Reshaping an antibody interface against a STAS domain protein

The target was a STAS domain-containing protein from Pseudomonadota: MSIPGLHLTQIGSGDFLLEPSRSLNICDQDQLIERIATRLQQARASRLYYDLAEQAIIDPVYYAWLNALARTTGAINVRMVCVHMQPTAAFALAQFTHEIPAFETALDISGWQRTEQ

The starting antibody Fv, with its heavy (H:) and light (L:) chains each numbered sequentially, was: VH: QVQLQQSGPELVKPGVSVKISCKASGYTFTRYIIYWVKQRPGQGLEWIGWIYARMGLTKYNEKFKGKATLTADTSSSTASMQLSSLTSEDSAVYFCARGSLGGMAYWGQGTSVTVSS VL: DIVLTQSPASLAVSLGQRATISCRASESIYDSYQTYLNWYQQKPGQPPKLLIYRASSLQSGIPARFSGSGSRTDFTLTINPVEADDVATYYCQQITYDSVTFGSGTKLEIK

In silico complex, binder last:
Amino acid sequence: MSIPGLHLTQIGSGDFLLEPSRSLNICDQDQLIERIATRLQQARASRLYYDLAEQAIIDPVYYAWLNALARTTGAINVRMVCVHMQPTAAFALAQFTHEIPAFETALDISGWQRTEQ
Amino acid sequence: QVQLQQSGPELVKPGVSVKISCKASGYTFTRYIIYWVKQRPGQGLEWIGWIYARMGLTKYNEKFKGKATLTADTSSSTASMQLSSLTSEDSAVYFCARGSLGGMAYWGQGTSVTVSS
Amino acid sequence: DIVLTQSPASLAVSLGQRATISCRASESIYDSYQTYLNWYQQKPGQPPKLLIYRASSLQSGIPARFSGSGSRTDFTLTINPVEADDVATYYCQQITYDSVTFGSGTKLEIK
């Protein structure tokens, strides 16, 4: 089942990859988060990788979206890890310095698994 | 409280290398960009580069590529800059600074490097 | 690279008066979370001290008599009223992902 504006793919036992598209509409956050969380619960997910490969800029609205999603996935015992961050997005993220993000970051999927232990 | 403690003054001969350290405390070292800045006596401020340890990213001013090498040791919360092949043009005070909200809000005390024959 | 042109190079102002320092950017600077315009104060023998970030935001602990304004290519630091403790050199700065540049500095003196 597809969710508009993204692909949600199982990539391992309990591991999911979310690939947002340019058409992803984060204005209806509650409904979008509910759909994602439902798919993750049905699949008994433990980790959600959020792909930032196409996100060159993280502004405050997008940062709030990432945190809202991560708080919900955390509440259902799914660890959210943002991966493939472009250098420009990483630079922007470093500027949000007075908040601790609810999501984790890693260079790629295998690097995250090693660094969390 | 955020502090950046730099290594002490260096008096060196031309042609050698020097390594300046910047030990961070009072915050999560890997979350923030460390900038390096040069100031020659009686002169203005010149950006050398920055390092973002969380993402393993560095960026250099083209003028300092081949001159400066930036590293970070996350276990000791220490950023370092190596200056190679020193000449009298490298005699300056060198600062490290931590980024915050788009500015350089916290500065080390400066490290004086004097290159004399 | 963005070149920042500060004017004047030096400025003498009477105590209690207004000081105005200009910074002109060679390219338009937008408040885009990738591009920032900042102001610093530096006294001899000390590191620079951040006064204003993102063109107009006052850094914590800085007196309200310092203010920043402007947009795109033209930016201004205002000190009103000038006090004796304000004798220093002032720098504007831009930060982008690609580069960081500083203005050449403005020395403020009391006349």

All structures and outcomes here were computed, not measured by experiment.

The first trial, H:R31Y/H:G99Y, was predicted to compromise affinity severely. H:Arg31 had rested against target Ile100, while H:Gly99 had only grazed target Thr97. The variant could not be placed reliably on the target. A tyrosine may have been too bulky for the glycine's spot at the base of CDR-H3, though either swap could have been responsible.

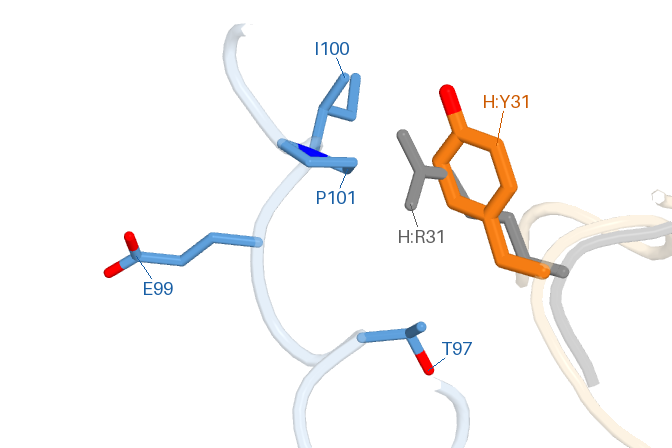
H:R31Y near target Thr97, Glu99, Ile100 and Pro101, with the old side chain in gray, the new one in orange and target residues in blue. In every panel, a dashed line is a polar contact in that particular model; some don't hold up in repeat predictions, and the text doesn't count them.

L:T96L/L:Y97I was evaluated next, and the predicted effect on binding was strongly unfavorable. In CDR-L3, L:Tyr97 had lain against target Pro87, Thr88 and Phe91, with L:Thr96 just brushing Phe91. No dependable complex emerged, perhaps because a branched isoleucine could not cover that helical surface as a flat ring had.

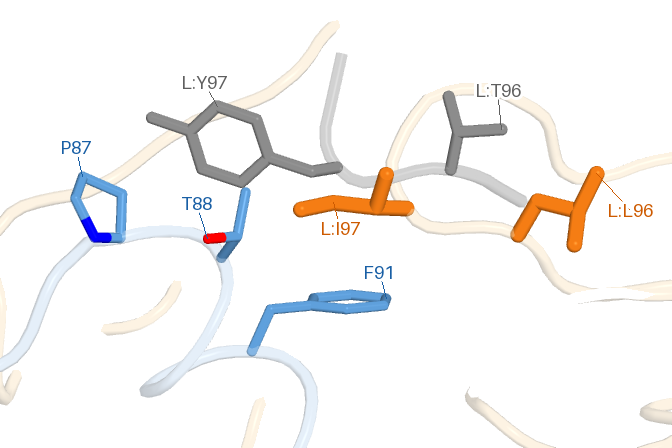
L:T96L/L:Y97I beside target Pro87, Thr88 and Phe91.

The outcome of H:Y52P/H:S100Y/L:Y33N/L:I95V was a large loss of predicted binding. H:Tyr52 had covered target Ala90 and Ala94, L:Tyr33 had met Asp59 and Pro60, L:Ile95 had met Phe91, and H:Ser100 had skimmed Thr97. The new contacts were uncertain, but shrinking three packing side chains plausibly removed too much surface, and proline may have distorted CDR-H2.

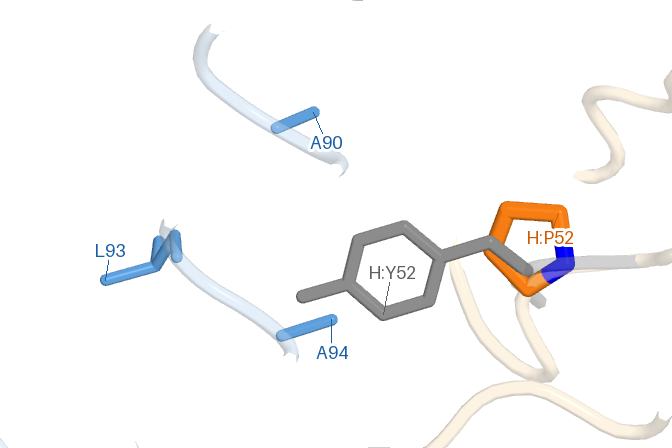
H:Y52P laid onto the earlier design's pose, near target Ala90, Leu93 and Ala94.

H:R54E/L:Y33W boosted predicted affinity. In CDR-L1, tryptophan kept the tyrosine's contacts with target Asp59 and Pro60, and its broader ring may have covered that loop better. In CDR-H2, H:Arg54 had hydrogen-bonded to target Thr105, whereas the glutamate found no lasting partner. H:Tyr32 also lost its packing against target Thr97, so the contacts alone did not explain the gain. Both swaps were carried forward as the working design.

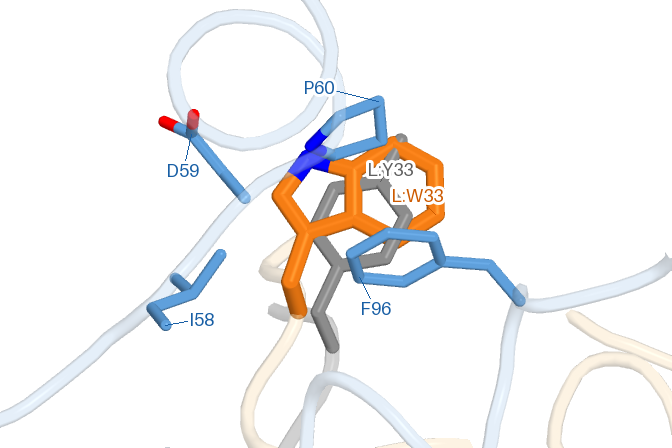
L:Y33W beside target Ile58, Asp59, Pro60 and Phe96.

When H:Y32S/H:Y35D/H:Y52T/H:G102L was evaluated on this background, the binding prediction was much worse. H:Tyr35 had hydrogen-bonded to target Gln95 and H:Tyr52 had covered Ala90 and Ala94. H:Tyr32 had lightly touched target Thr97 and His98, as H:Gly102 had Gln95. The variant had no clear placement, possibly because it shed three aromatic rings while crowding the glutamine.

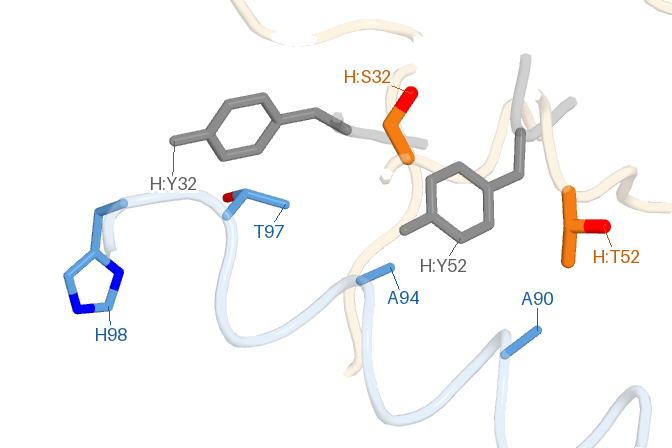
H:Y32S/H:Y52T with target Ala90, Ala94, Thr97 and His98.

The outcome of H:M55F/L:Y36M was no real change in predicted binding. H:Phe55 kept the methionine's contacts with target Met85 and Ala90 and reached Thr105, to which H:Glu54 now hydrogen-bonded. L:Met36 sat against target Gln95 as the tyrosine had, but L:Gln34 lost touch with target Ile57. Gains and losses may have cancelled, and neither swap was kept.

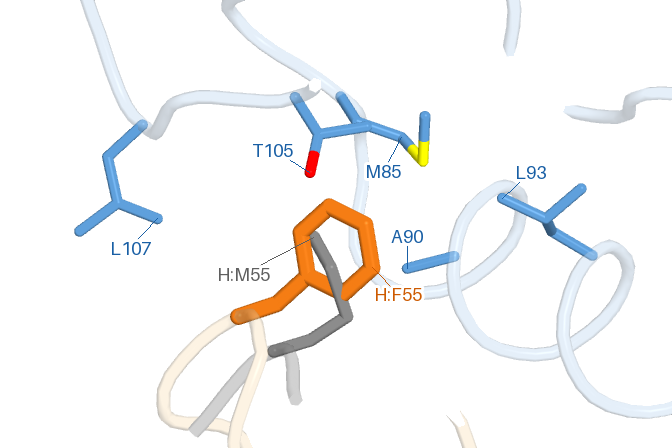
H:M55F among target Met85, Ala90, Leu93, Thr105 and Leu107.

H:Y32D/L:I95T sharply compromised modelled affinity. H:Tyr32 had been only a glancing neighbor of target Thr97 and His98, while L:Ile95 had pressed against Phe91. There was no trustworthy structure to inspect, but a small polar threonine seemed a poor partner for that ring, and the aspartate may have added a cost of its own.

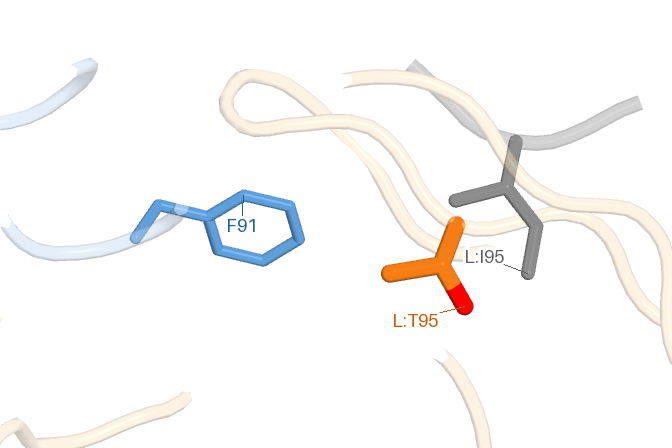
L:I95T next to target Phe91.

H:L57E/H:G102K/L:W33F/L:T96S was assessed, and the computed effect on binding was highly unfavorable. H:Leu57 had contacted target Pro87, and L:Trp33 had covered Asp59 and Pro60. H:Gly102 and L:Thr96 had made marginal contact with target Gln95 and Phe91, respectively. The variant's position was unresolved. Putting charges in place of a packing leucine and a compact glycine was one plausible cause.

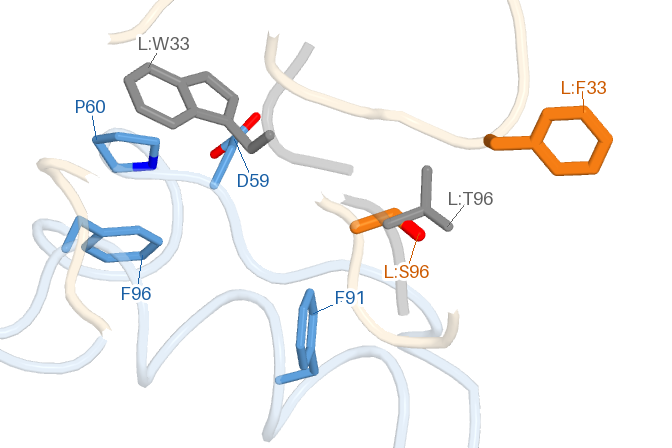
L:W33F/L:T96S overlaid on the earlier design's pose, with target Asp59, Pro60, Phe91 and Phe96.

The result of H:M55F/L:I29V was essentially unchanged predicted binding. Neither residue at L:29 engaged the target consistently. H:Phe55 added target Leu93 and Thr105 to the existing Met85 and Ala90 contacts, and the H:Glu54 hydrogen bond to Thr105 appeared again. The extra contacts brought no evident benefit, and the working design stayed as it was.

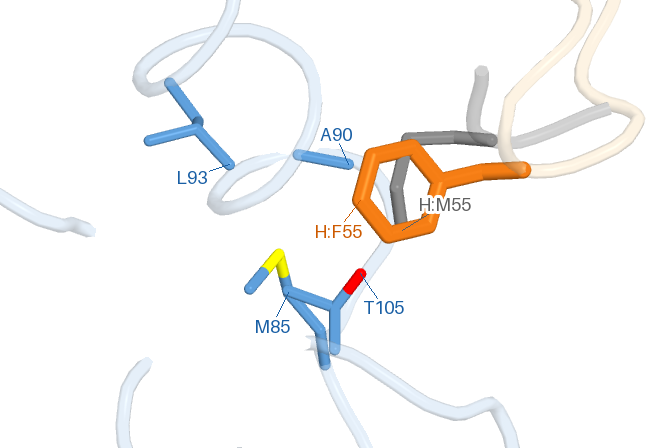
H:M55F near target Met85, Ala90, Leu93 and Thr105.

H:L57P/H:G102F was predicted to weaken affinity greatly. It replaced the leucine lying on target Pro87 and the glycine beside target Gln95, and gave no reliable binding arrangement. Proline restricts the backbone and phenylalanine needs far more room than glycine, so either loop may have been forced out of shape.

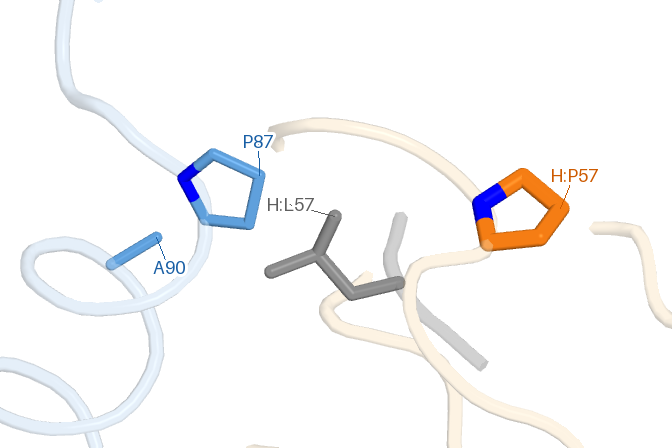
H:L57P beside target Pro87 and Ala90.

For H:I33R/H:Y52L/H:S100D/L:Y97S, the call on predicted binding was strongly unfavorable. H:Ile33 had nestled against target Phe91 and Ala94, H:Tyr52 and L:Tyr97 had lined the same helix, and H:Ser100 had grazed Gln95. The new contacts could not be established. Arginine probably suited this nonpolar patch badly, and serine could have left part of it uncovered.

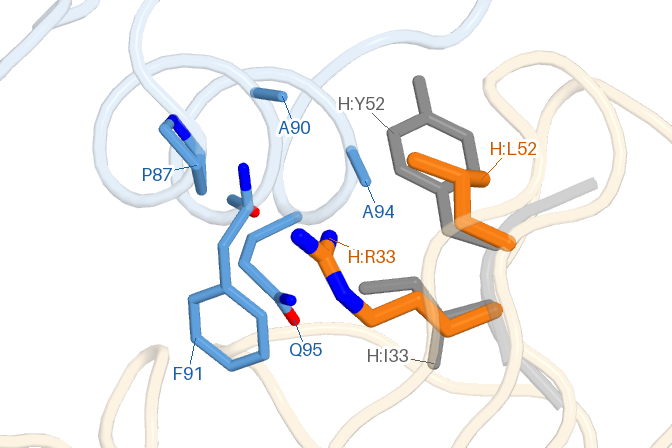
H:I33R/H:Y52L laid onto the earlier design's pose, near target Ala90, Phe91, Ala94 and Gln95.

The outcome of H:I33L/H:Y35M/H:L101Y/L:Y97F was a steep loss of computed binding. H:Ile33 and L:Tyr97 had both touched target Phe91, while H:Tyr35 and the backbone of H:Leu101 had hydrogen-bonded to Gln95. Although two swaps were conservative, no convincing complex resulted. Methionine lacks the hydroxyl of H:Tyr35, which offered one possible explanation.

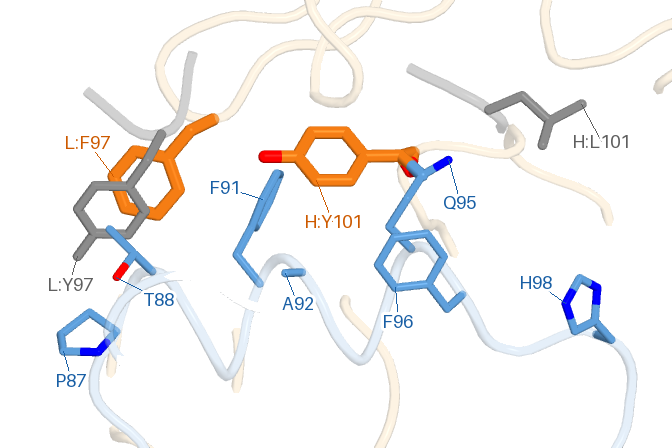
H:L101Y/L:Y97F with target Pro87, Thr88, Phe91, Gln95 and His98.

H:G102A/L:Y36D heavily compromised expected affinity. Both positions had bordered target Gln95, the glycine loosely and the tyrosine closely. With the variant's placement in doubt, the cause could only be inferred: even a methyl group may have crowded CDR-H3, or the short, charged aspartate may have failed to replace the ring.

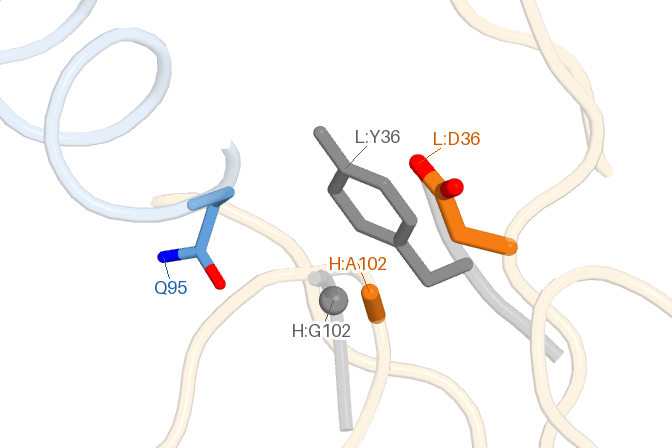
H:G102A/L:Y36D overlaid on the earlier design's pose, beside target Gln95.

H:Y52Q/H:L57Y/H:L101T/L:Y97V was evaluated, and predicted binding was far poorer. H:Tyr52, H:Leu57 and L:Tyr97 had together lined the target helix from Pro87 to Ala94, and H:Leu101 had made a backbone hydrogen bond to Gln95. The variant found no well-defined fit, perhaps because the altered shapes and polarity no longer matched the helix.

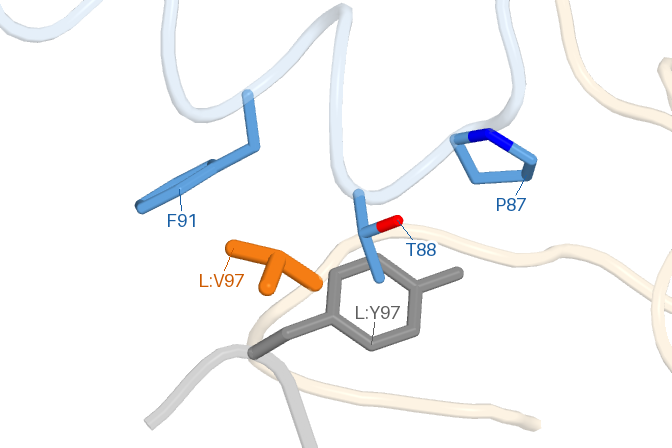
L:Y97V next to target Pro87, Thr88 and Phe91.

The outcome of H:Y52L/H:M55F/H:S100G/L:Q34G was a large gain in predicted binding. H:Leu52 retained the contacts with target Ala90 and Ala94, and H:Phe55 extended from Met85 and Ala90 to Thr105 and Leu107, again accompanied by the H:Glu54 hydrogen bond. Where H:Ser100 had merely brushed target Gln95, the backbone of H:Gly100 hydrogen-bonded to it. H:Gly102 gained a bond to that glutamine's backbone, and H:Tyr35 packed against the residue. L:Tyr36 lost its Gln95 contact, and L:Gly34 gave up the contact with target Ile57.

Glycine may have let CDR-H3 settle more closely around target Gln95, but no swap could be credited alone. H:M55F had already appeared in two neutral trials, and H:Y52L in a much poorer one. All four swaps were kept.

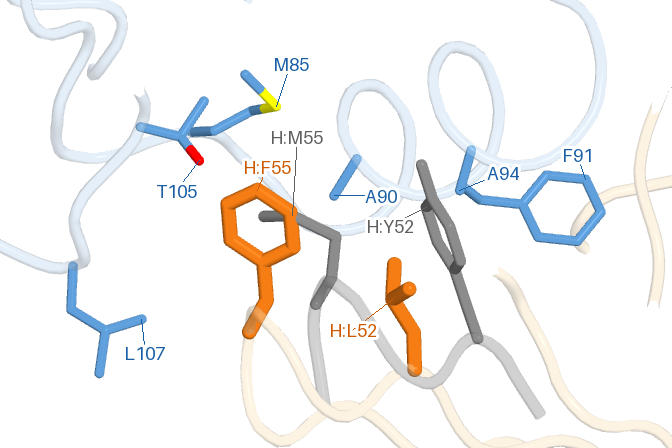
H:Y52L/H:M55F among target Met85, Ala90, Phe91, Ala94, Thr105 and Leu107.

The best design overall thus carried H:Y52L/H:R54E/H:M55F/H:S100G/L:Y33W/L:Q34G. It was predicted to bind far better than the start, although its modelled interface was only moderately certain. Its sequence was: VH: QVQLQQSGPELVKPGVSVKISCKASGYTFTRYIIYWVKQRPGQGLEWIGWILAEFGLTKYNEKFKGKATLTADTSSSTASMQLSSLTSEDSAVYFCARGGLGGMAYWGQGTSVTVSS VL: DIVLTQSPASLAVSLGQRATISCRASESIYDSWGTYLNWYQQKPGQPPKLLIYRASSLQSGIPARFSGSGSRTDFTLTINPVEADDVATYYCQQITYDSVTFGSGTKLEIK

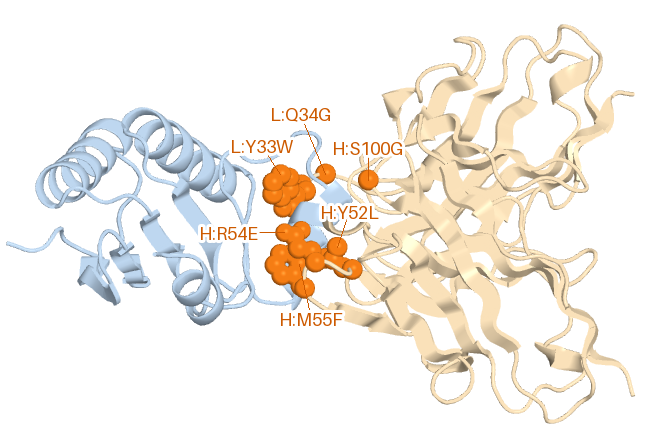
The whole final complex, with the target in pale blue, the binder in pale orange and the side chains that differ from the start as orange spheres.

Taken together, the predictions favored nonpolar cover for the target helix around Phe91. H:Ile33, H:Trp50, L:Ile95 and L:Tyr97 surrounded that ring, H:Leu52 and H:Leu57 covered the helix's Ala90, Ala94 and Pro87, and aromatic H:Phe55 reached the adjoining loops. They also favored hydrogen bonds to target Gln95, supplied by H:Tyr35 and the backbones of H:Gly100, H:Gly102 and H:Gly103. A large aromatic suited L:33, where the final tryptophan bonded to the backbone of target Ile58 and lay against Asp59, Pro60, Tyr63, Leu93, Phe96 and Thr97. Polar links from H:Glu54 to target Thr105 and from L:Arg54 to target His98 rounded out the site.

The warnings were less specific, because swaps always came in groups. Every variant that put a side chain on H:Gly102, replaced H:Tyr35 or L:Tyr97, or altered H:Ile33, H:Leu57 or L:Ile95 fared far worse. The predictions therefore favored keeping charge off the nonpolar helix face and leaving the CDR-H3 glycines room to approach target Gln95.